A nanobody against the ribonuclease VapC

A helical surface crowded with charges of both signs poses an awkward problem for a binder. Covering a charged group strips away its water, a cost that a well-placed polar partner can repay, while the carbon stems of the same side chains offer only narrow strips for nonpolar packing. The target here, ribonuclease VapC from Actinomycetes, presents such a surface to a nanobody.

Target sequence: MIIADTNVVSELMRREPDGAVVAWSEALARHEVGITAITVEEIERGIGRLPQGHRRDDLARRWQSIIDHHADGVLPYDESAARATARLLVKAEAAGRTISLADAEIAGICLALASDLATRNVKDFRDIEGLTVIDPWLT

Starting nanobody: QVQLVESGGGLVQPGGRLRLSCAASGFSFKYAIMQWYRQSPGTERELVAAISSKNGRTDYGDSVKGRFTISRDNAKTTVYLEMNSLKPEDTATYYCSALILGREYWGRGTQVTVSS

Backbone model:
Amino acid sequence: MIIADTNVVSELMRREPDGAVVAWSEALARHEVGITAITVEEIERGIGRLPQGHRRDDLARRWQSIIDHHADGVLPYDESAARATARLLVKAEAAGRTISLADAEIAGICLALASDLATRNVKDFRDIEGLTVIDPWLT
Amino acid sequence: QVQLVESGGGLVQPGGRLRLSCAASGFSFKYAIMQWYRQSPGTERELVAAISSKNGRTDYGDSVKGRFTISRDNAKTTVYLEMNSLKPEDTATYYCSALILGREYWGRGTQVTVSS
Repeated sequence: MIIADTNVVSELMRREPDGAVVAWSEALARHEVGITAITVEEIERGIGRLPQGHRRDDLARRWQSIIDHHADGVLPYDESAARATARLLVKAEAAGRTISLADAEIAGICLALASDLATRNVKDFRDIEGLTVIDPWLT
Repeated sequence: QVQLVESGGGLVQPGGRLRLSCAASGFSFKYAIMQWYRQSPGTERELVAAISSKNGRTDYGDSVKGRFTISRDNAKTTVYLEMNSLKPEDTATYYCSALILGREYWGRGTQVTVSS
């Protein structure tokens, strides 16, 4: 399974998403792509900041179409993910690296599920031990 | 290949009724959000109605609430628009749309004309 980072999901919500990202997403079966609870929070917070109107409603429908496509639901930030997140944060601090809490939690879910990560920000994740990172813009 | 074919348009008197159909193929219909848009010459397309894939939730444009009903039949891969209490302002080309992974796909449209 490949987990889509928030920036991949956000790209698919655009009116004219990048053709490589679209092709990448269409090449995968519905159950081969996962979305985390962290991404749900980030996307819904962004939509909720918009004033009521047609633009907000359109983005909400686009977002719902992405969730509906992945019928097995949203991947939780559970105890196993939390333990993996703690370990990678300690390692990053010891190595003098900065990673946001949201990115670390997404990576923690990936590690707990032995899953690859799809993101545009490859360099933010590439030094995390045991994590394979894919850039859909380049594939 | 995604294909959307609208039917059921025509000429109707004010206060009249029409039922539009959109036959869909080339994608997993049960996971798509299905939509109806309309457009009059010189205007932008506007949302008429949308129906979600899983929970059956519907959205309607303000000008059609209470008069139009969207529905879907997943076994027939068809979406419908029941149009009641039609007004001259409803005159437009009506387009079926499928929303899949954030992307919109469009039919060719069917004309609805409401005239006294």

All structures and binding outcomes below come from computation, not measurement. Residues are numbered sequentially along each chain, without an antibody numbering scheme. Each candidate is built on the running best and compared with it.

The first candidate combines Y31F in the binder's CDR1 loop with S52E in CDR2. Tyr31 packs against and hydrogen-bonds to the target's Arg30, while Ser52 grazes its Asp68. Computed for this pair is tighter binding, and it becomes the running best. Phe31 gives up the hydrogen bond but lies against the target's Arg30 and Ala71, Glu52 brushes its Gln64, and the binder's Asp59 gains a salt bridge to the target's Arg61. The ring may matter more than its hydroxyl, although neither replacement can be credited alone.

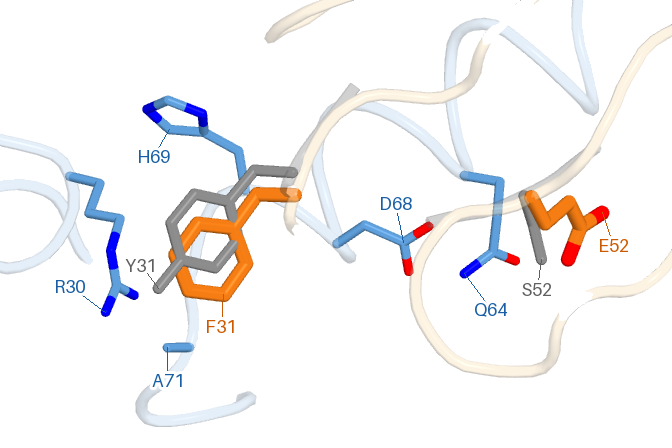
Y31F and S52E beside the target's Arg30, Gln64, Asp68 and Ala71, with old side chains gray, new ones orange and target residues blue. Throughout, dashed lines are the polar contacts of just the one model drawn; a bond that most other predictions lack is treated as absent in the text.

Y105F removes the hydroxyl with which Tyr105, in CDR3, hydrogen-bonds to the target's Glu26. Its predicted consequence is that binding worsens. No reliable pose emerges, but the lost bond is a plausible cause, since phenylalanine has no donor to offer a carboxylate.

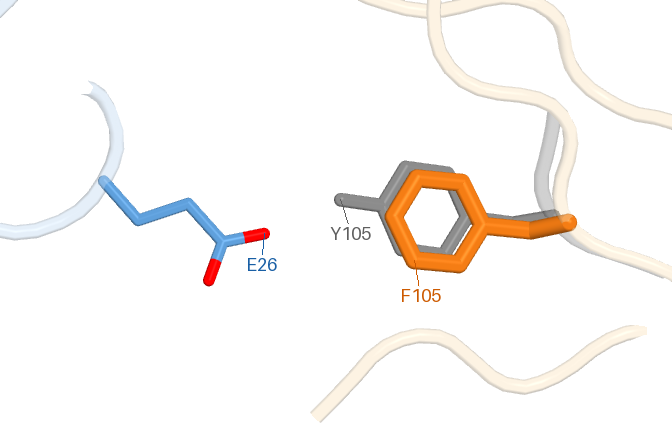
Y105F with the target's Glu26.

Ile33 in CDR1 rests against the target's Gln64 and Ser65. If I33E is applied, predicted binding falls steeply. The complex cannot be modelled with confidence; probably a carboxylate is costly to bury where a hydrocarbon has been lying against the helix.

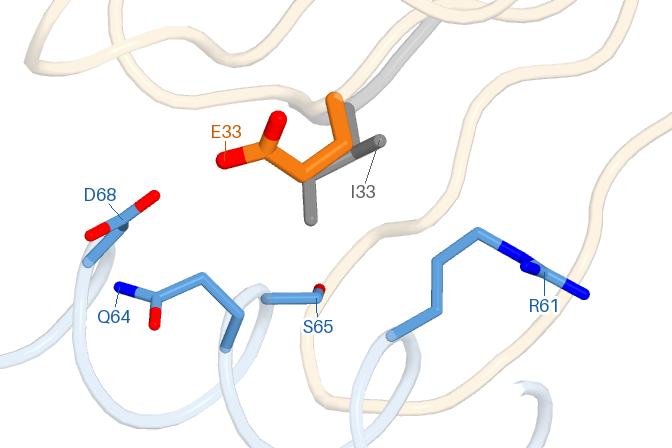
I33E with the target's Arg61, Gln64, Ser65 and Asp68.

I33V shortens that same isoleucine, and G102I adds a side chain in CDR3, where the backbone of Gly102 hydrogen-bonds to the target's Arg62 and Ser65. The computation gives much weaker binding. Without a dependable pose, lost packing at 33 and crowding at 102 are both possible explanations.

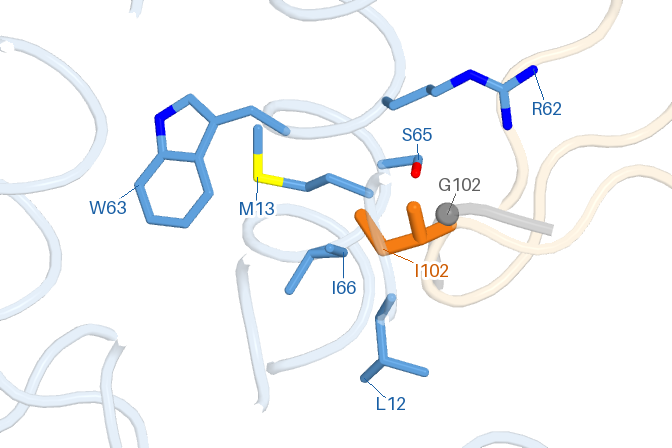
G102I laid onto the earlier design's pose, near the target's Leu12, Arg62, Ser65 and Ile66.

The next candidate pairs K54F with E104T. Lys54 in CDR2 lies against the target's Asp68, and Glu104 in CDR3 forms a salt bridge with its Arg62, close to its Asp58. Here binding is predicted to worsen. Phe54 still touches Asp68, but Thr104 hardly reaches Arg62. Each replacement removes a charge complementary to its neighbor, so either could be responsible.

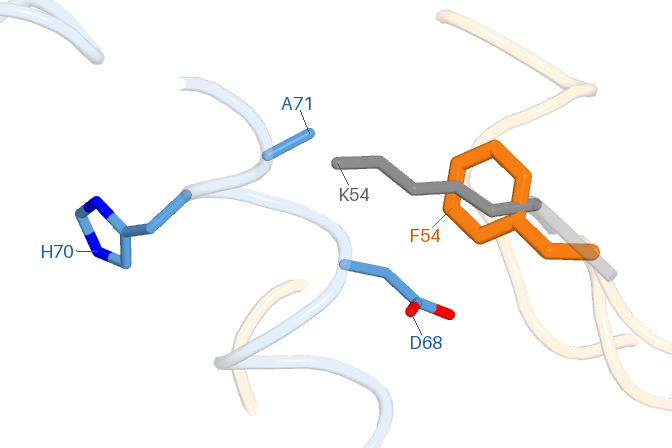
K54F with the target's Asp68, His70 and Ala71.

Leu99 in CDR3 packs against the target's Arg61, Arg62 and Ser65. With L99V applied, expected binding drops sharply. The pose is uncertain, but valine, being shorter and branched nearer the backbone, probably cannot span the same surface.

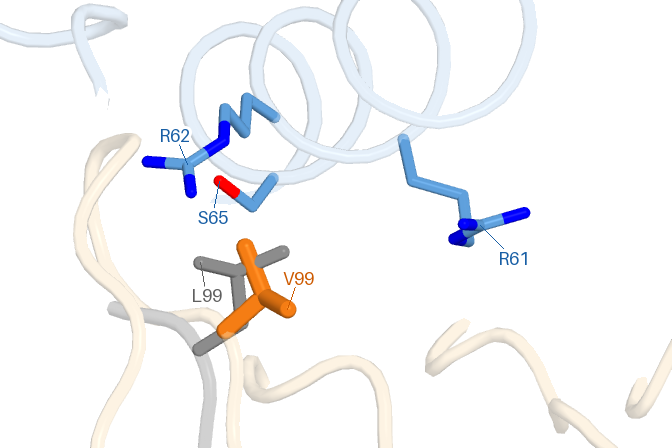
L99V with the target's Arg61, Arg62 and Ser65.

S53V and D59E both lie in CDR2, where Ser53 hydrogen-bonds to the target's Asp68 and Asp59 pairs with its Arg61. Computed binding is tighter, and both are carried forward. Val53 makes no lasting contact, while Glu59 keeps the salt bridge and adds packing on Arg61, despite the target's nearby Asp57. The binder's Phe31 and Glu52 also settle against Asp68. Glutamate's longer reach may help, but the two effects are not separated.

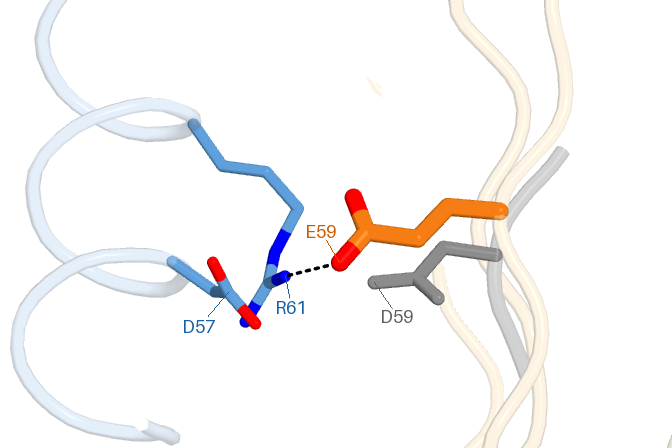
D59E with the target's Asp57 and Arg61.

I33L reshapes the side chain lying on the target's Gln64 and Ser65, while E59D shortens the acid paired with its Arg61. The predicted consequence is far worse binding. No trustworthy pose results. Since earlier designs accommodate Asp59, suspicion falls mainly on leucine, which matches isoleucine in size but branches differently.

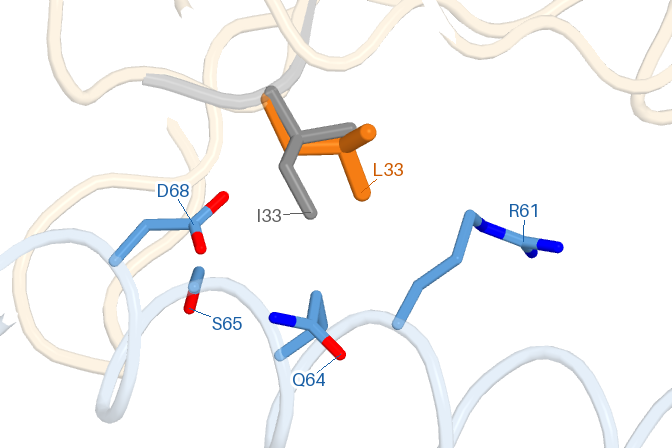
I33L laid onto the earlier design's pose, near the target's Arg61, Gln64, Ser65 and Asp68.

Ala32 in CDR1 has no persistent contact with the target. If A32G is applied, modelled binding goes down. Gly32 makes no steady contact either, but the interface shifts: the binder's Glu52, Glu59 and Leu101 lose packing, while its Phe31 reaches the target's His69 and its Glu104 pairs with the target's Arg15. Glycine may loosen the loop, though the contacts do not establish a cause.

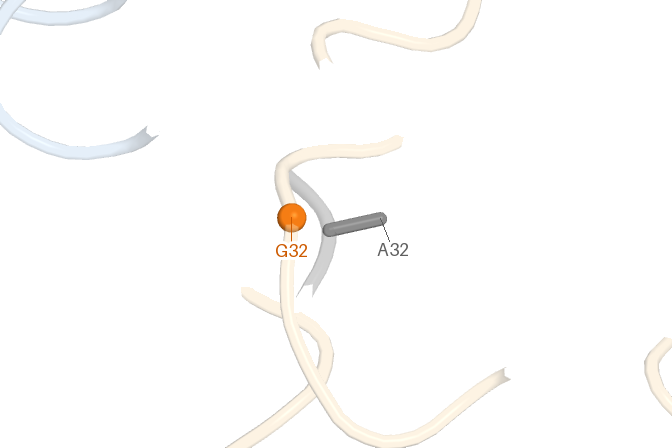
A32G, with no target residue close enough to be drawn.

I33V and L99G trim the binder's two aliphatic side chains that meet at the target's Ser65 and extend to its Gln64, Arg61 and Arg62. The computed result is much weaker binding. No convincing pose is found, plausibly because so much nonpolar contact is removed from one patch.

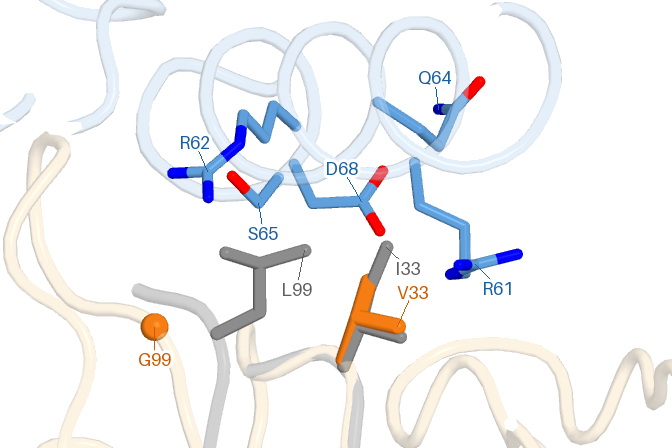
I33V and L99G laid onto the earlier design's pose, near the target's Arg61, Arg62, Gln64 and Ser65.

L101A cuts back a CDR3 leucine that packs against the target's Ile66 and His69. Binding is predicted to improve greatly, and this candidate becomes the running best. Ala101 retains only His69, but the binder's Arg103 now hydrogen-bonds to the backbone of the target's Leu12 and Arg14. The binder's Gln35 gains packing on the target's Arg61 as Glu59 loses it. The smaller side chain apparently lets the loop seat better, so a lost contact can be a profitable trade.

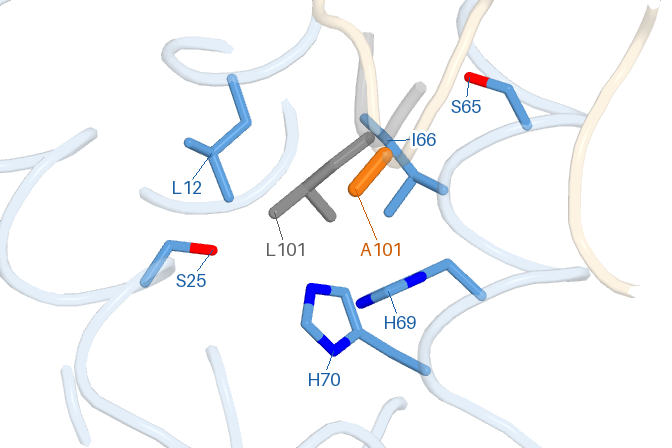
L101A with the target's Leu12, Ile66 and His69.

Phe31 now lies against the target's Arg30 and Asp68. With F31D in place, predicted binding goes down. Asp31 forms a salt bridge with Arg30, but the ring's packing disappears, the binder's Lys30 comes near that same arginine, and its Arg103 loses the bonds to the target's backbone. An exposed ion pair seems poor compensation for the aromatic surface.

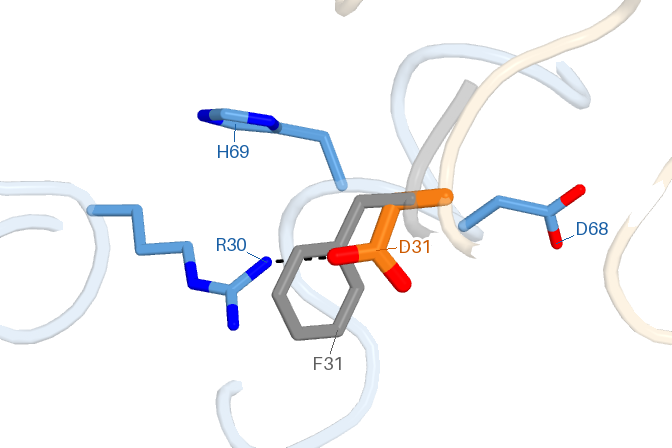
F31D with the target's Arg30, Asp68 and His69.

G102D places an acid at the glycine whose backbone binds the target's Arg62 and Ser65. Computed binding is far weaker. Asp102 loses those bonds, instead hydrogen-bonding to the target's Ser25 and pressing against its Leu12 and Ile66. New polar contacts form at the binder's Lys54 and Ala101, but its Phe31, Gln35 and Glu52 lose packing. A side chain here probably displaces the loop, and this one also puts charge among hydrophobic neighbors.

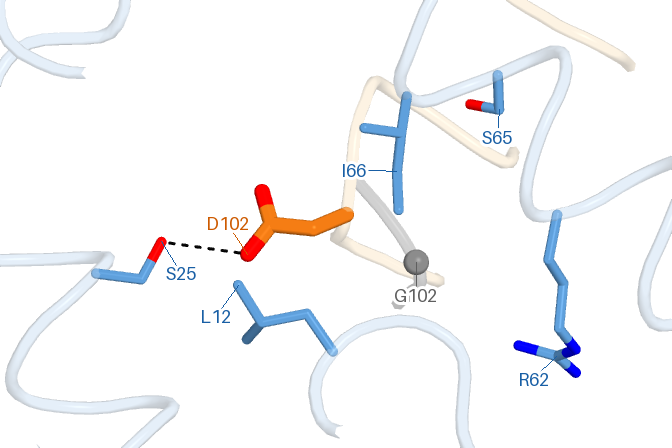
G102D with the target's Leu12, Ser25, Arg62, Ser65 and Ile66.

F31Y and A101L restore two starting residues, replacing the ring on the target's Arg30 and Asp68 and the methyl on its His69. In the prediction, binding worsens greatly. Tyr31 regains its hydrogen bond and Leu101 touches the target's Ile66, His69 and His70, yet the binder's Arg103 loses its backbone partners and its Gln35 loses packing. This largely mirrors L101A, making leucine the likelier cause.

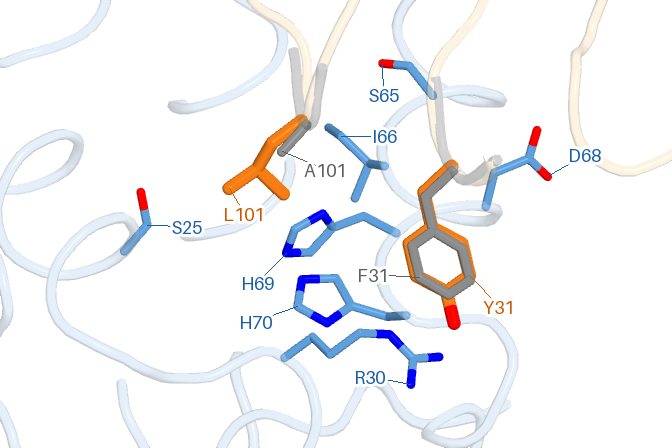
F31Y and A101L with the target's Arg30, Ile66, Asp68, His69 and His70.

In the running best, Ile33 touches the target's Arg61 as well as Gln64 and Ser65. If I33T is applied, expected binding falls steeply. Thr33 merely skims the target's Ser65 and Asp68, and the binder's Gln35 and Glu52 lose packing too. Threonine keeps the branching but evidently lacks the necessary nonpolar bulk.

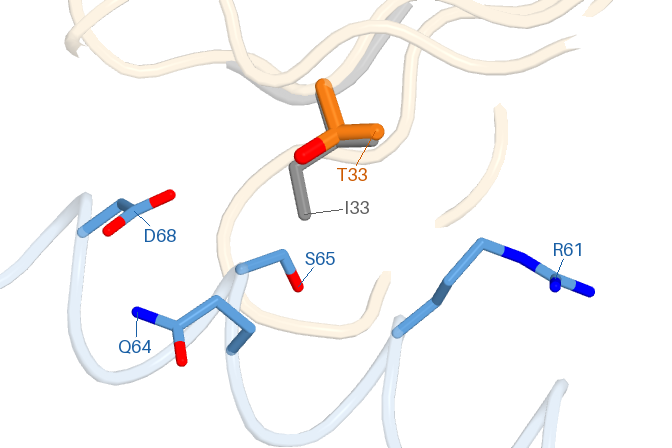
I33T with the target's Arg61, Gln64, Ser65 and Asp68.

E52I replaces the acid lying against the target's Gln64 and Asp68, and A101F enlarges the residue on its His69. Computed for this pair is much weaker binding. Ile52 keeps only Gln64, while Phe101 spreads across the target's Leu12, Ser25, Ile66, His69 and His70. The binder's Arg103 exchanges its bonds to the target's backbone for a salt bridge with the target's Glu26. Bulk at 101 again seems to unseat the loop, though Ile52 may contribute.

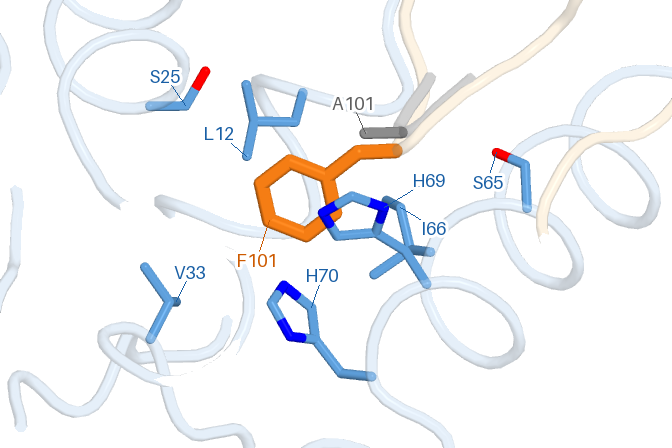
A101F with the target's Leu12, Ser25, Ile66, His69 and His70.

The best design overall carries Y31F, S52E, S53V, D59E and L101A. It has a confidently modelled interface and is predicted to bind far better than the starting nanobody.

Final sequence: QVQLVESGGGLVQPGGRLRLSCAASGFSFKFAIMQWYRQSPGTERELVAAIEVKNGRTEYGDSVKGRFTISRDNAKTTVYLEMNSLKPEDTATYYCSALIAGREYWGRGTQVTVSS

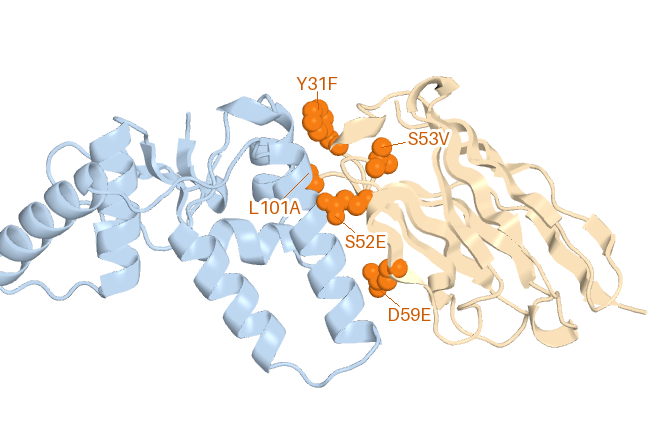
The final complex, with the target pale blue, the binder pale orange and side chains that differ from the start shown as orange spheres.

On this target, the predictions favor a closely fitted nonpolar core, with the binder's Ile33 and Leu99 covering the helix from Arg61 to Ser65. Every candidate altering either fares far worse, even with conservative replacements. They also favor a small residue at 101 and glycine at 102, which appear to let the CDR3 backbone bond to the target's Arg62 and Ser65, and the binder's Arg103 reach the backbone of the target's Leu12 and Arg14.

Around that core, the favored binder has an aromatic ring at 31 against the target's Arg30, and acids at 59 and 104 facing its Arg61 and Arg62, although the acids are tested only alongside other replacements. The binder's Gln35 and framework Leu47 also contact Arg61 but remain untested. Ala32 and Tyr105 are worth keeping, even though neither is among the final contacts. The predictions disfavor polar or shortened side chains in the core, bulk at 101 or 102, and trading established packing for an extra salt bridge.